The target was an SIS domain-containing protein from Cellvibrionales.

Target sequence: MNSYQQITRLFQQHLETLSLSVDELADAIEVIATAIVQTSFAEKKVFVVGLGFDGISAQSLIHSLEAGLERDRPALPCIGVSDLHHGSRGSAIQWACNRLRALGQPADIVVVFGQQLTTEDRDLIAKAATQRDMTALWVPNEGGTDSIMTMTTAAQAQQQMTALAIGYLVDVLAFGPISNEA

Starting binder sequence: MAEVIIFYEDLKFVLYPRLIEKDGDEFLKATAEIYDKDDNLLAEFVEEFPFEDFLNLMGIVKKFYEKYKEEQ

Structure prediction before any mutation:
């Protein structure tokens, strides 16, 4: 298989993965986006957690919340908790939990891109959120695994698209439809 | 599905909420699973509640806990 065929196959796999999962993802995106908007309008904060490669999706959502994606509009109250310590992953979980405990307040929410997290690490984050009376919402992803080495390109693309879709829907729900009239 | 994980009274509550609409109002329909410290499933409930209660999910979890205790 030559390089062109490998690239074409990759795009076809991505399209197939999205087609098979879109309904389930849409339900999750709707819940998460609505929760973000309600939290923001209640003057509470939205934490967005992403460690390792999950940090790419987390930063994308944070940017969308702060600046908008397809239009300029007021920033929503959010705090990014992304991995800045690539060399020590155990300390990254401890750091993230410490940030949540230090800054979280009752009725804040935590949106977690946790594809690269073990069950133990997910429970630690959930416990930290609960200690501050926050709700942690876990973004689903096709092909979820406990390690970065098992995440396929299609799964990574789906996670990044999900982050963009959440940001898009938040914008629409908070500030009205984005006009695309011809 | 989106997953909500809350710890209360040494139990783990895992909720799988879905947005639904009833007579023009937004509701959450959620399956709630209750696990012990060893991740054994202890109980399962399905409930619907207004979406605005999402900001008070700890209050909802406390109600599930009391219902679970009454059934023991």
């Amino acid at each position: 298989m030559n390089s062109y065929q490998q690239i074409t196959r990759l795009f076809q796999q991505h399209l197939e993965t999205l087609s098979l999962s879109v309904d389930e993802l849409a339900d999750a995106i709707e819940v998460i986006a609505t929760a973000i908007v309600q939290t923001s309008f209640a003057e509470k904060k939205v934490f967005v957690v992403g460690l390792g490669f999950d940090g790419i999706s987390a930063q994308s959502l944070i940017h969308s919340l702060e600046a908008g994606l397809e239009r300029d509009r007021p920033a929503l109250p959010c705090i990014g908790v992304s991995d800045l310590h690539h060399g020590s992953r155990g300390s990254a979980i401890q750091w993230a939990c410490n940030r949540l405990r230090a800054l979280g307040q009752p009725a804040d929410i935590v949106v977690v891109f946790g594809q690269q997290l073990t069950t133990e690490d997910r429970d630690l984050i959930a416990k930290a959120a609960t200690q501050r009376d926050m709700t942690a919402l876990w973004v689903p992803n096709e092909g979820g695994t406990d390690s970065i080495m098992t995440m396929t390109t299609a799964a990574q693309a789906q996670q990044q698209m999900t982050a963009l879709a959440i940001g898009y829907l938040v914008d629409v729900l908070a500030f009205g439809p984005i006009s695309n009239e011809a | 599905m989106a997953e909500v994980i809350i710890f209360y009274e040494d139990l783990k509550f895992v909720l799988y909420p879905r947005l639904i609409e009833k007579d023009g109002d937004e509701f959450l329909k959620a399956t709630a699973e209750i696990y012990d410290k060893d991740d054994n499933l202890l109980a399962e409930f399905v409930e619907e509640f207004p979406f605005e209660d999402f900001l008070n999910l700890m209050g909802i979890v406390k109600k599930f806990y009391e219902k679970y205790k009454e059934e023991q």

All structures and binding effects described here were predicted by computation, and none was measured.

## Variant 1: positions 1 and 2

The binder's N-terminus received two substitutions, M to K at position 1 and A to Y at position 2. M1 had made a backbone hydrogen bond to target E24, and A2 had rested against target A28 and I32. The variant ranked far lower than the starting sequence and was discarded. No reliable bound arrangement was predicted. Tyrosine may have been too large for the space around alanine, although its effect could not be separated from that of the lysine.

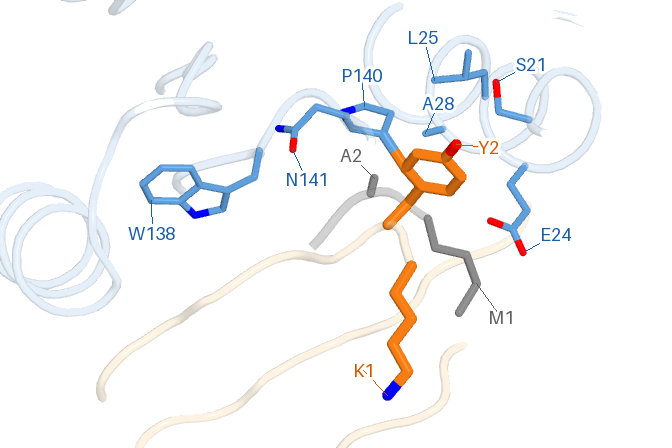
Substitutions M to K at position 1 and A to Y at position 2 are shown near target E24, A28 and W138, with old side chains in gray, new ones in orange and target residues in blue. Only one of the repeated predictions is pictured each time, with dashes for its possible hydrogen bonds; some don't hold up in repeat predictions, and the text doesn't count them.

## Variant 2: positions 19 and 25

L to F at position 19 was combined with D to E at position 25. In the binder's second strand, L19 had contacted target E30, while D25 in the third had no persistent partner. The calculation favored this variant, which became the parent sequence.

F19 reached target V31 and T34 as well as E30, whereas E25 remained out of contact. Binder F54 gained target T34 and lost L137, and binder E26 now lay near the similarly charged target E30. Broader coverage of the target helix by the aromatic ring was a plausible, but not isolated, source of the gain.

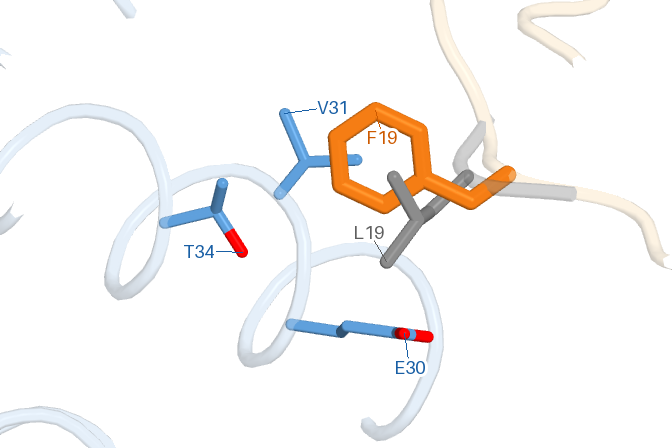
L to F at position 19 is shown with target E30, V31 and T34.

## Variant 3: position 12

The substitution K to E at position 12 replaced a second-strand lysine that had formed a salt bridge with target D123. The result ranked lower, and the lysine was kept. E12 placed a negative charge beside D123, probably turning attraction into repulsion.

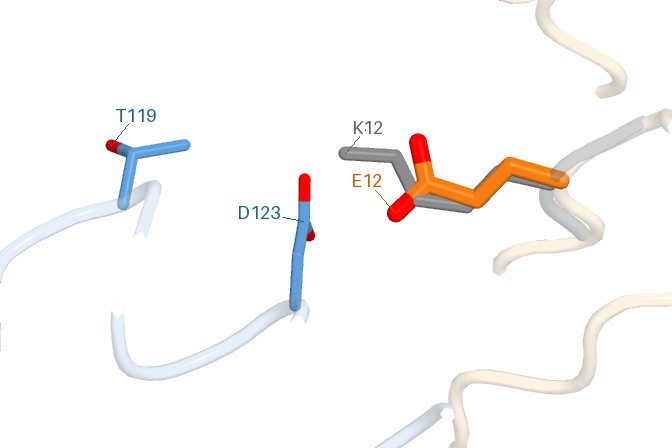
K to E at position 12 is shown beside target T119 and D123.

## Variant 4: position 26

E to R at position 26 reversed the charge of the binder glutamate lying near target E30. This variant ranked higher and was adopted as the parent sequence. R26 made only light contact with target E30 and T34, so the benefit probably came from relieving repulsion beside an acidic residue more than from close packing.

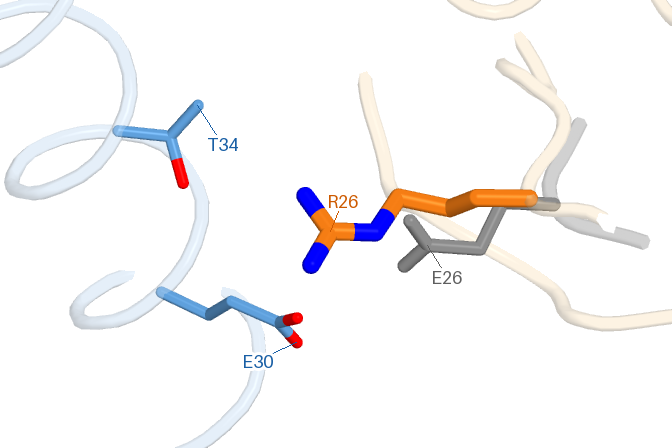
E to R at position 26 is shown with target E30 and T34.

## Variant 5: position 29

K to E at position 29 altered a third-strand residue with no sustained target contact. The ranking was essentially unchanged, and the parent sequence was retained. E29 also stayed clear of the target, which may explain why the reversal was tolerated. Elsewhere, the salt bridge between binder R18 and target D27 disappeared without an evident penalty.

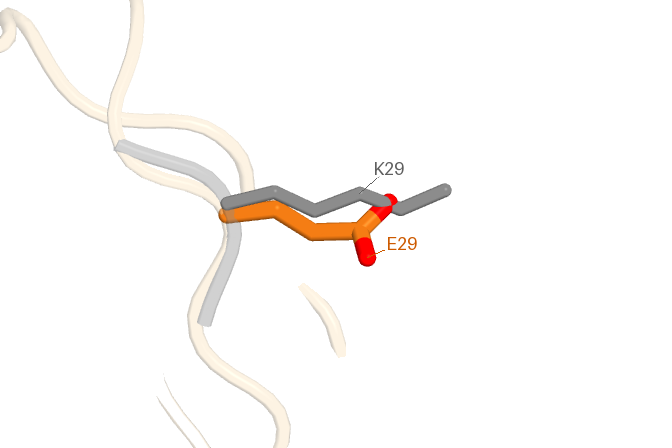
K to E at position 29 is shown, with no target residue near enough to be drawn.

## Variant 6: positions 2, 7 and 26

This variant combined A to L at position 2, F to M at position 7 and R to L at position 26. On the target, A2 had touched A28, V31 and I32, F7 had lain against D123, A126 and K127, and R26 had grazed E30 and T34. The calculation strongly disfavored the combination, and it was dropped.

L2 extended its contacts to target L137 and W138, but M7 lost A126 and L26 had no steady partner. Crowding at position 2, loss of the ring and loss of the positive charge could each have contributed.

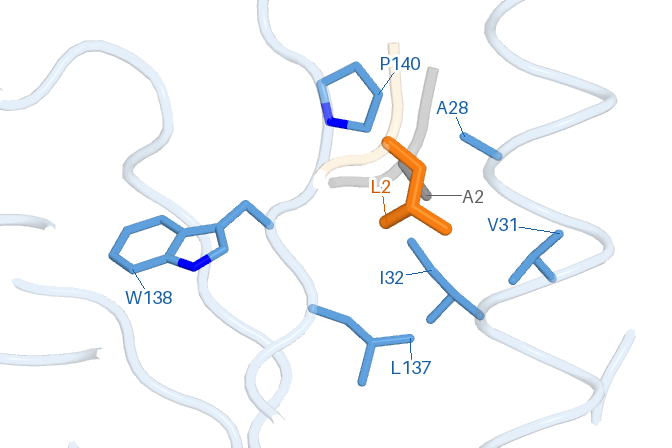
A to L at position 2 is shown among target A28, V31, I32, L137 and W138.

## Variant 7: positions 4, 12 and 19

The substitutions were V to T at position 4, K to H at position 12 and F to L at position 19. V4 had contacted target L137, K12 had paired with target D123, and F19 had covered target E30, V31 and T34. The variant ranked far below the parent sequence and was not kept. Its placement on the target was too uncertain to assign contacts. A more polar side chain beside L137, a mostly uncharged histidine and a smaller residue at position 19 may have weakened separate parts of the interface together.

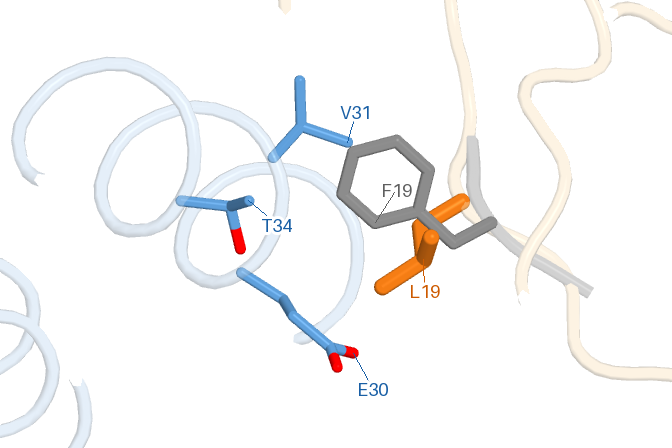
F to L at position 19 is shown with target E30, V31 and T34.

## Variant 8: positions 18, 19 and 26

R to G at position 18 was introduced with F to W at position 19 and R to K at position 26. R18 had formed a salt bridge with target D27, F19 had rested on target E30, V31 and T34, and R26 had lightly touched E30 and T34. This set was heavily disfavored and was discarded. The calculation could not settle on a bound structure. Glycine may have destabilized the strand, or tryptophan may have been too bulky, but neither was tested alone.

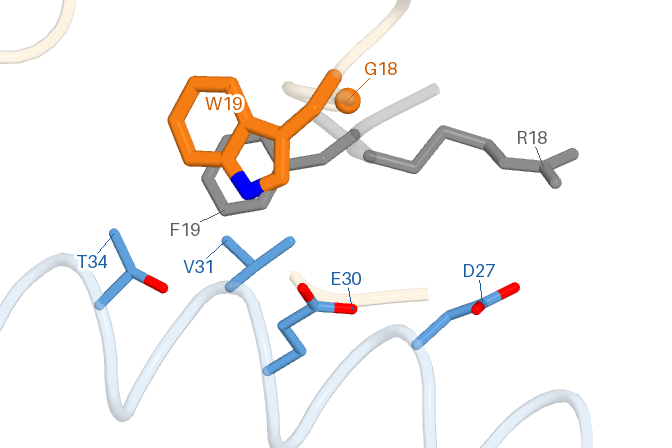
R to G at position 18 and F to W at position 19 are shown with target D27, E30, V31 and T34.

## Variant 9: position 19

F to L at position 19 was made alone, removing the ring that lay over target E30, V31 and T34. The variant ranked lower, so F19 stayed. Leucine touched the same residues, and binder F51 gained contact with target Q38. The list of partners therefore did not explain the decline, though the broader phenylalanine may have fitted them more closely.

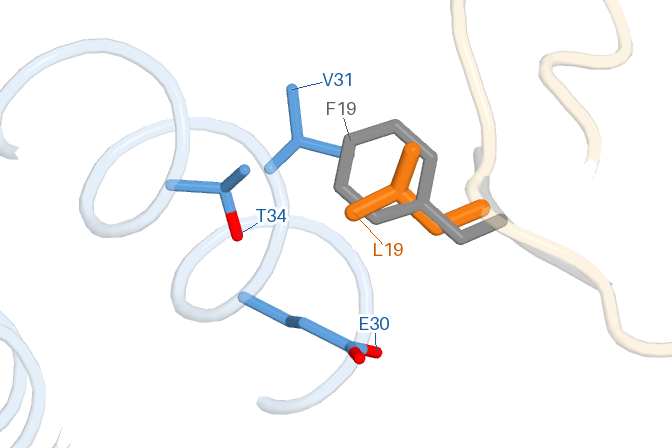
The single substitution F to L at position 19 is shown against target E30, V31 and T34.

## Variant 10: positions 19, 39 and 57

F to L at position 19 was combined with D to K at position 39 and L to H at position 57. F19 had covered target E30, V31 and T34, the loop residue D39 had sat near the acidic target D123, and L57 in the second helix had brushed target T135. The variant ranked about level with the parent sequence and did not replace it.

L19 lost target V31, K39 lightly touched target D146, and H57 settled against T135. Binder V4, P17 and F51 gained contacts with target T135, V31 and Q38, respectively. Since L19 alone had been disfavored, the other substitutions apparently compensated, perhaps by removing repulsion near D123 or improving packing at T135.

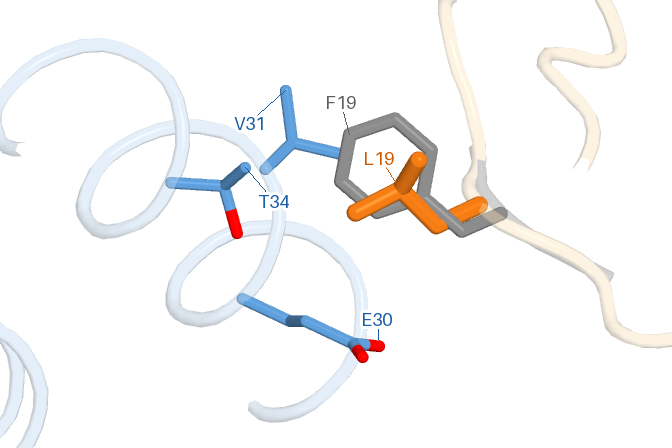
F to L at position 19 is shown near target E30, V31 and T34.

## Variant 11: position 19

F to Q at position 19 put a polar amide in place of the ring contacting target E30, V31 and T34. The ranking fell sharply, and the parent sequence stood. No dependable complex was predicted. Together with the milder penalty for leucine, this suggested that the patch around V31 needed a hydrophobic partner.

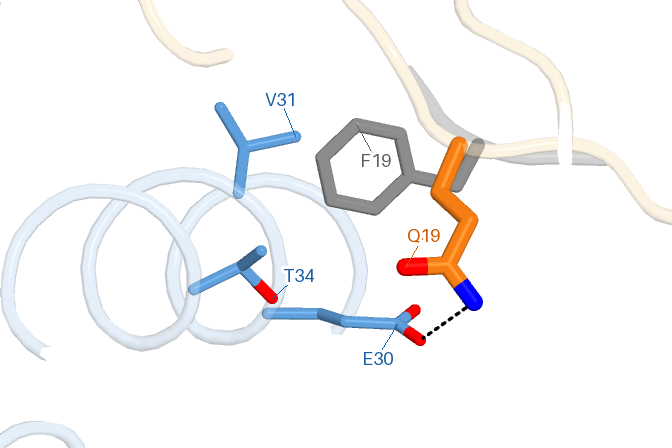
F to Q at position 19 is shown with target E30, V31 and T34.

## Variant 12: positions 1, 19 and 51

This variant carried M to S at position 1, F to L at position 19 and F to Y at position 51. On the target, M1 had skimmed E24, A28 and P140, F19 had covered E30, V31 and T34, and F51 in the binder's first helix had rested on T34. The calculation disfavored it, and it was set aside.

S1 and L19 kept their predecessors' partners, while Y51 touched T34 and Q38 only lightly. The leucine could have accounted for the decline, leaving the other effects unresolved.

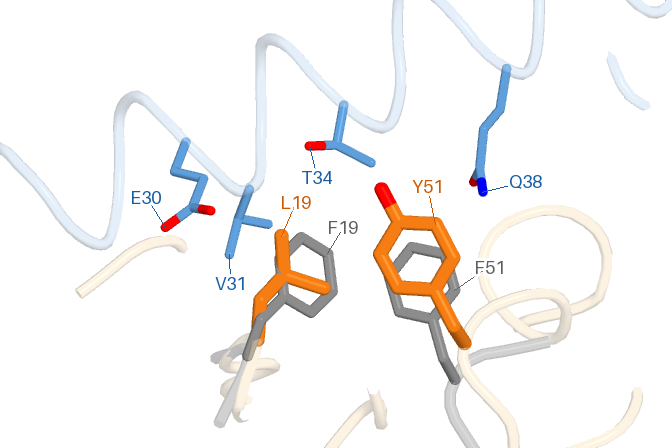
F to L at position 19 and F to Y at position 51 are shown with target E30, V31, T34 and Q38.

## Variant 13: positions 5 and 18

I to Y at position 5 was paired with R to K at position 18. I5, in the first strand, had contacted target A126 and W138, and R18 had formed a salt bridge with target D27. The pair ranked lower and was not carried forward.

Y5 kept its contacts, reached target R122 and made a backbone hydrogen bond with target A136, while K18 preserved the salt bridge. These contacts offered no clear explanation for the decline.

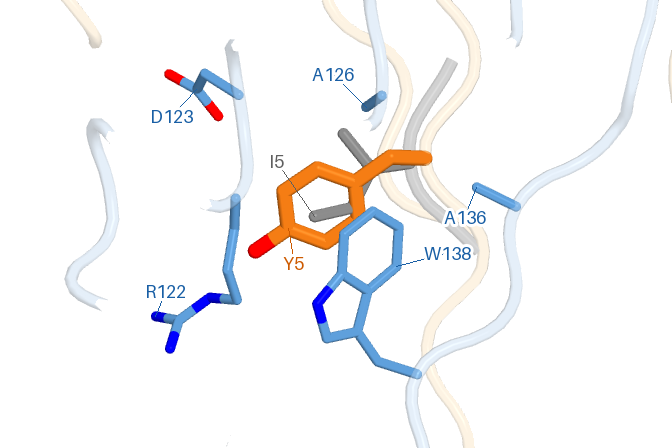
I to Y at position 5 is shown among target R122, D123, A126, A136 and W138.

## Variant 14: position 7

F to L at position 7 replaced the first-strand ring lying along target D123, A126 and K127. This single substitution ranked far lower, and F7 was retained. L7 contacted only K127. Leucine probably lacked the reach and flat face needed to cover A126 and the neighboring side chains on this helix.

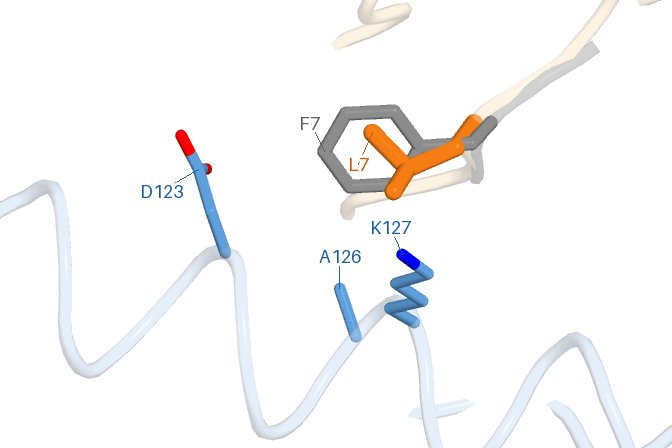
F to L at position 7 is shown with target D123, A126 and K127.

## Variant 15: positions 35, 54 and 58

The binder received Y to F at position 35, F to L at position 54 and M to P at position 58. F54, in the first helix, had contacted target V31, T34 and A35, whereas Y35 and M58 had no lasting target contacts. The calculation favored the variant, making it the new parent sequence.

L54 kept target T34 and A35 but lost V31, and F35 stayed away from the target. P58 grazed target T135, against which binder L57 now sat more firmly. The helical region may have seated better, but no individual substitution could be credited.

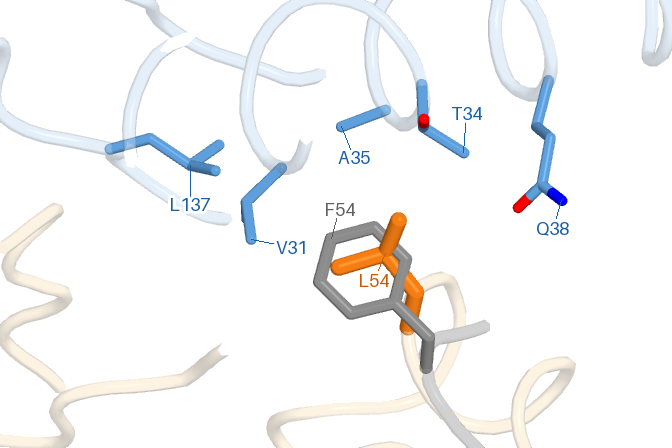
F to L at position 54 is shown near target V31, T34, A35, Q38 and L137.

## Variant 16: positions 7 and 57

F to Y at position 7 was combined with L to M at position 57. F7 had lain against target D123, A126 and K127, and L57 against target T135. The variant ranked below the parent sequence and was dropped.

Y7 kept those contacts and added a hydrogen bond to D123. M57 still touched T135, which binder V4 also reached. The contacts did not account for the result, although the cost of removing water from the hydroxyl or ordering a flexible methionine might have outweighed the new bond.

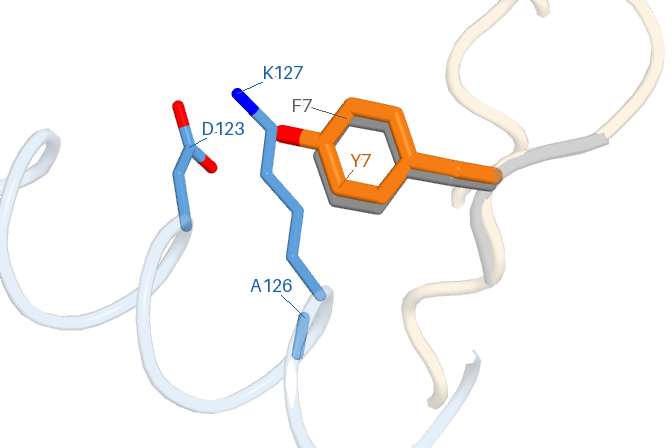
F to Y at position 7 is shown with target D123, A126 and K127.

## Final design and target preferences

Variant 15 was the best design overall, ranking far higher than the starting sequence with a confidently predicted interface. It carried F19, E25, R26, F35, L54 and P58 as its substitutions.

Final binder sequence: MAEVIIFYEDLKFVLYPRFIEKDGERFLKATAEIFDKDDNLLAEFVEEFPFEDLLNLPGIVKKFYEKYKEEQ

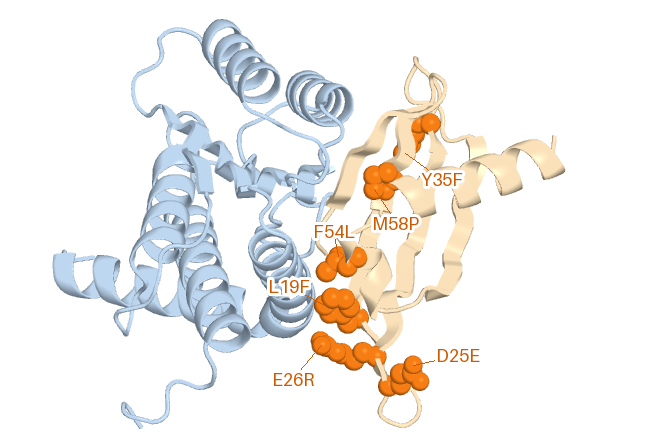
The final complex is shown with the target in pale blue, the binder in pale orange and the side chains that differ from the start as orange spheres.

The predictions favored a binder whose first strand lay along the target's strand. Binder E3 made a backbone hydrogen bond with target W138 and a salt bridge with target R122, while the hydrophobic V4 met target L137 and I5 met target A126 and W138. Binder F51, L54, L55 and L57 covered target T34, A35, Q38 and T135.

The clearest preferences were for phenylalanine at binder position 7, over target D123, A126 and K127, and at position 19, over target E30, V31 and T34. Positive side chains were favored opposite the target's acids, with K12 facing D123 and R26 forming a salt bridge to E30 in the final model. Binder R18 paired with target D27, though that bridge appeared less important.

The predictions argued against leucine at position 7, leucine or especially glutamine at position 19, and glutamate at positions 12 and 26. A small residue at position 2 also appeared preferable, although larger ones were tested only in combination. Added contacts or hydrogen bonds alone did not reliably improve predicted binding.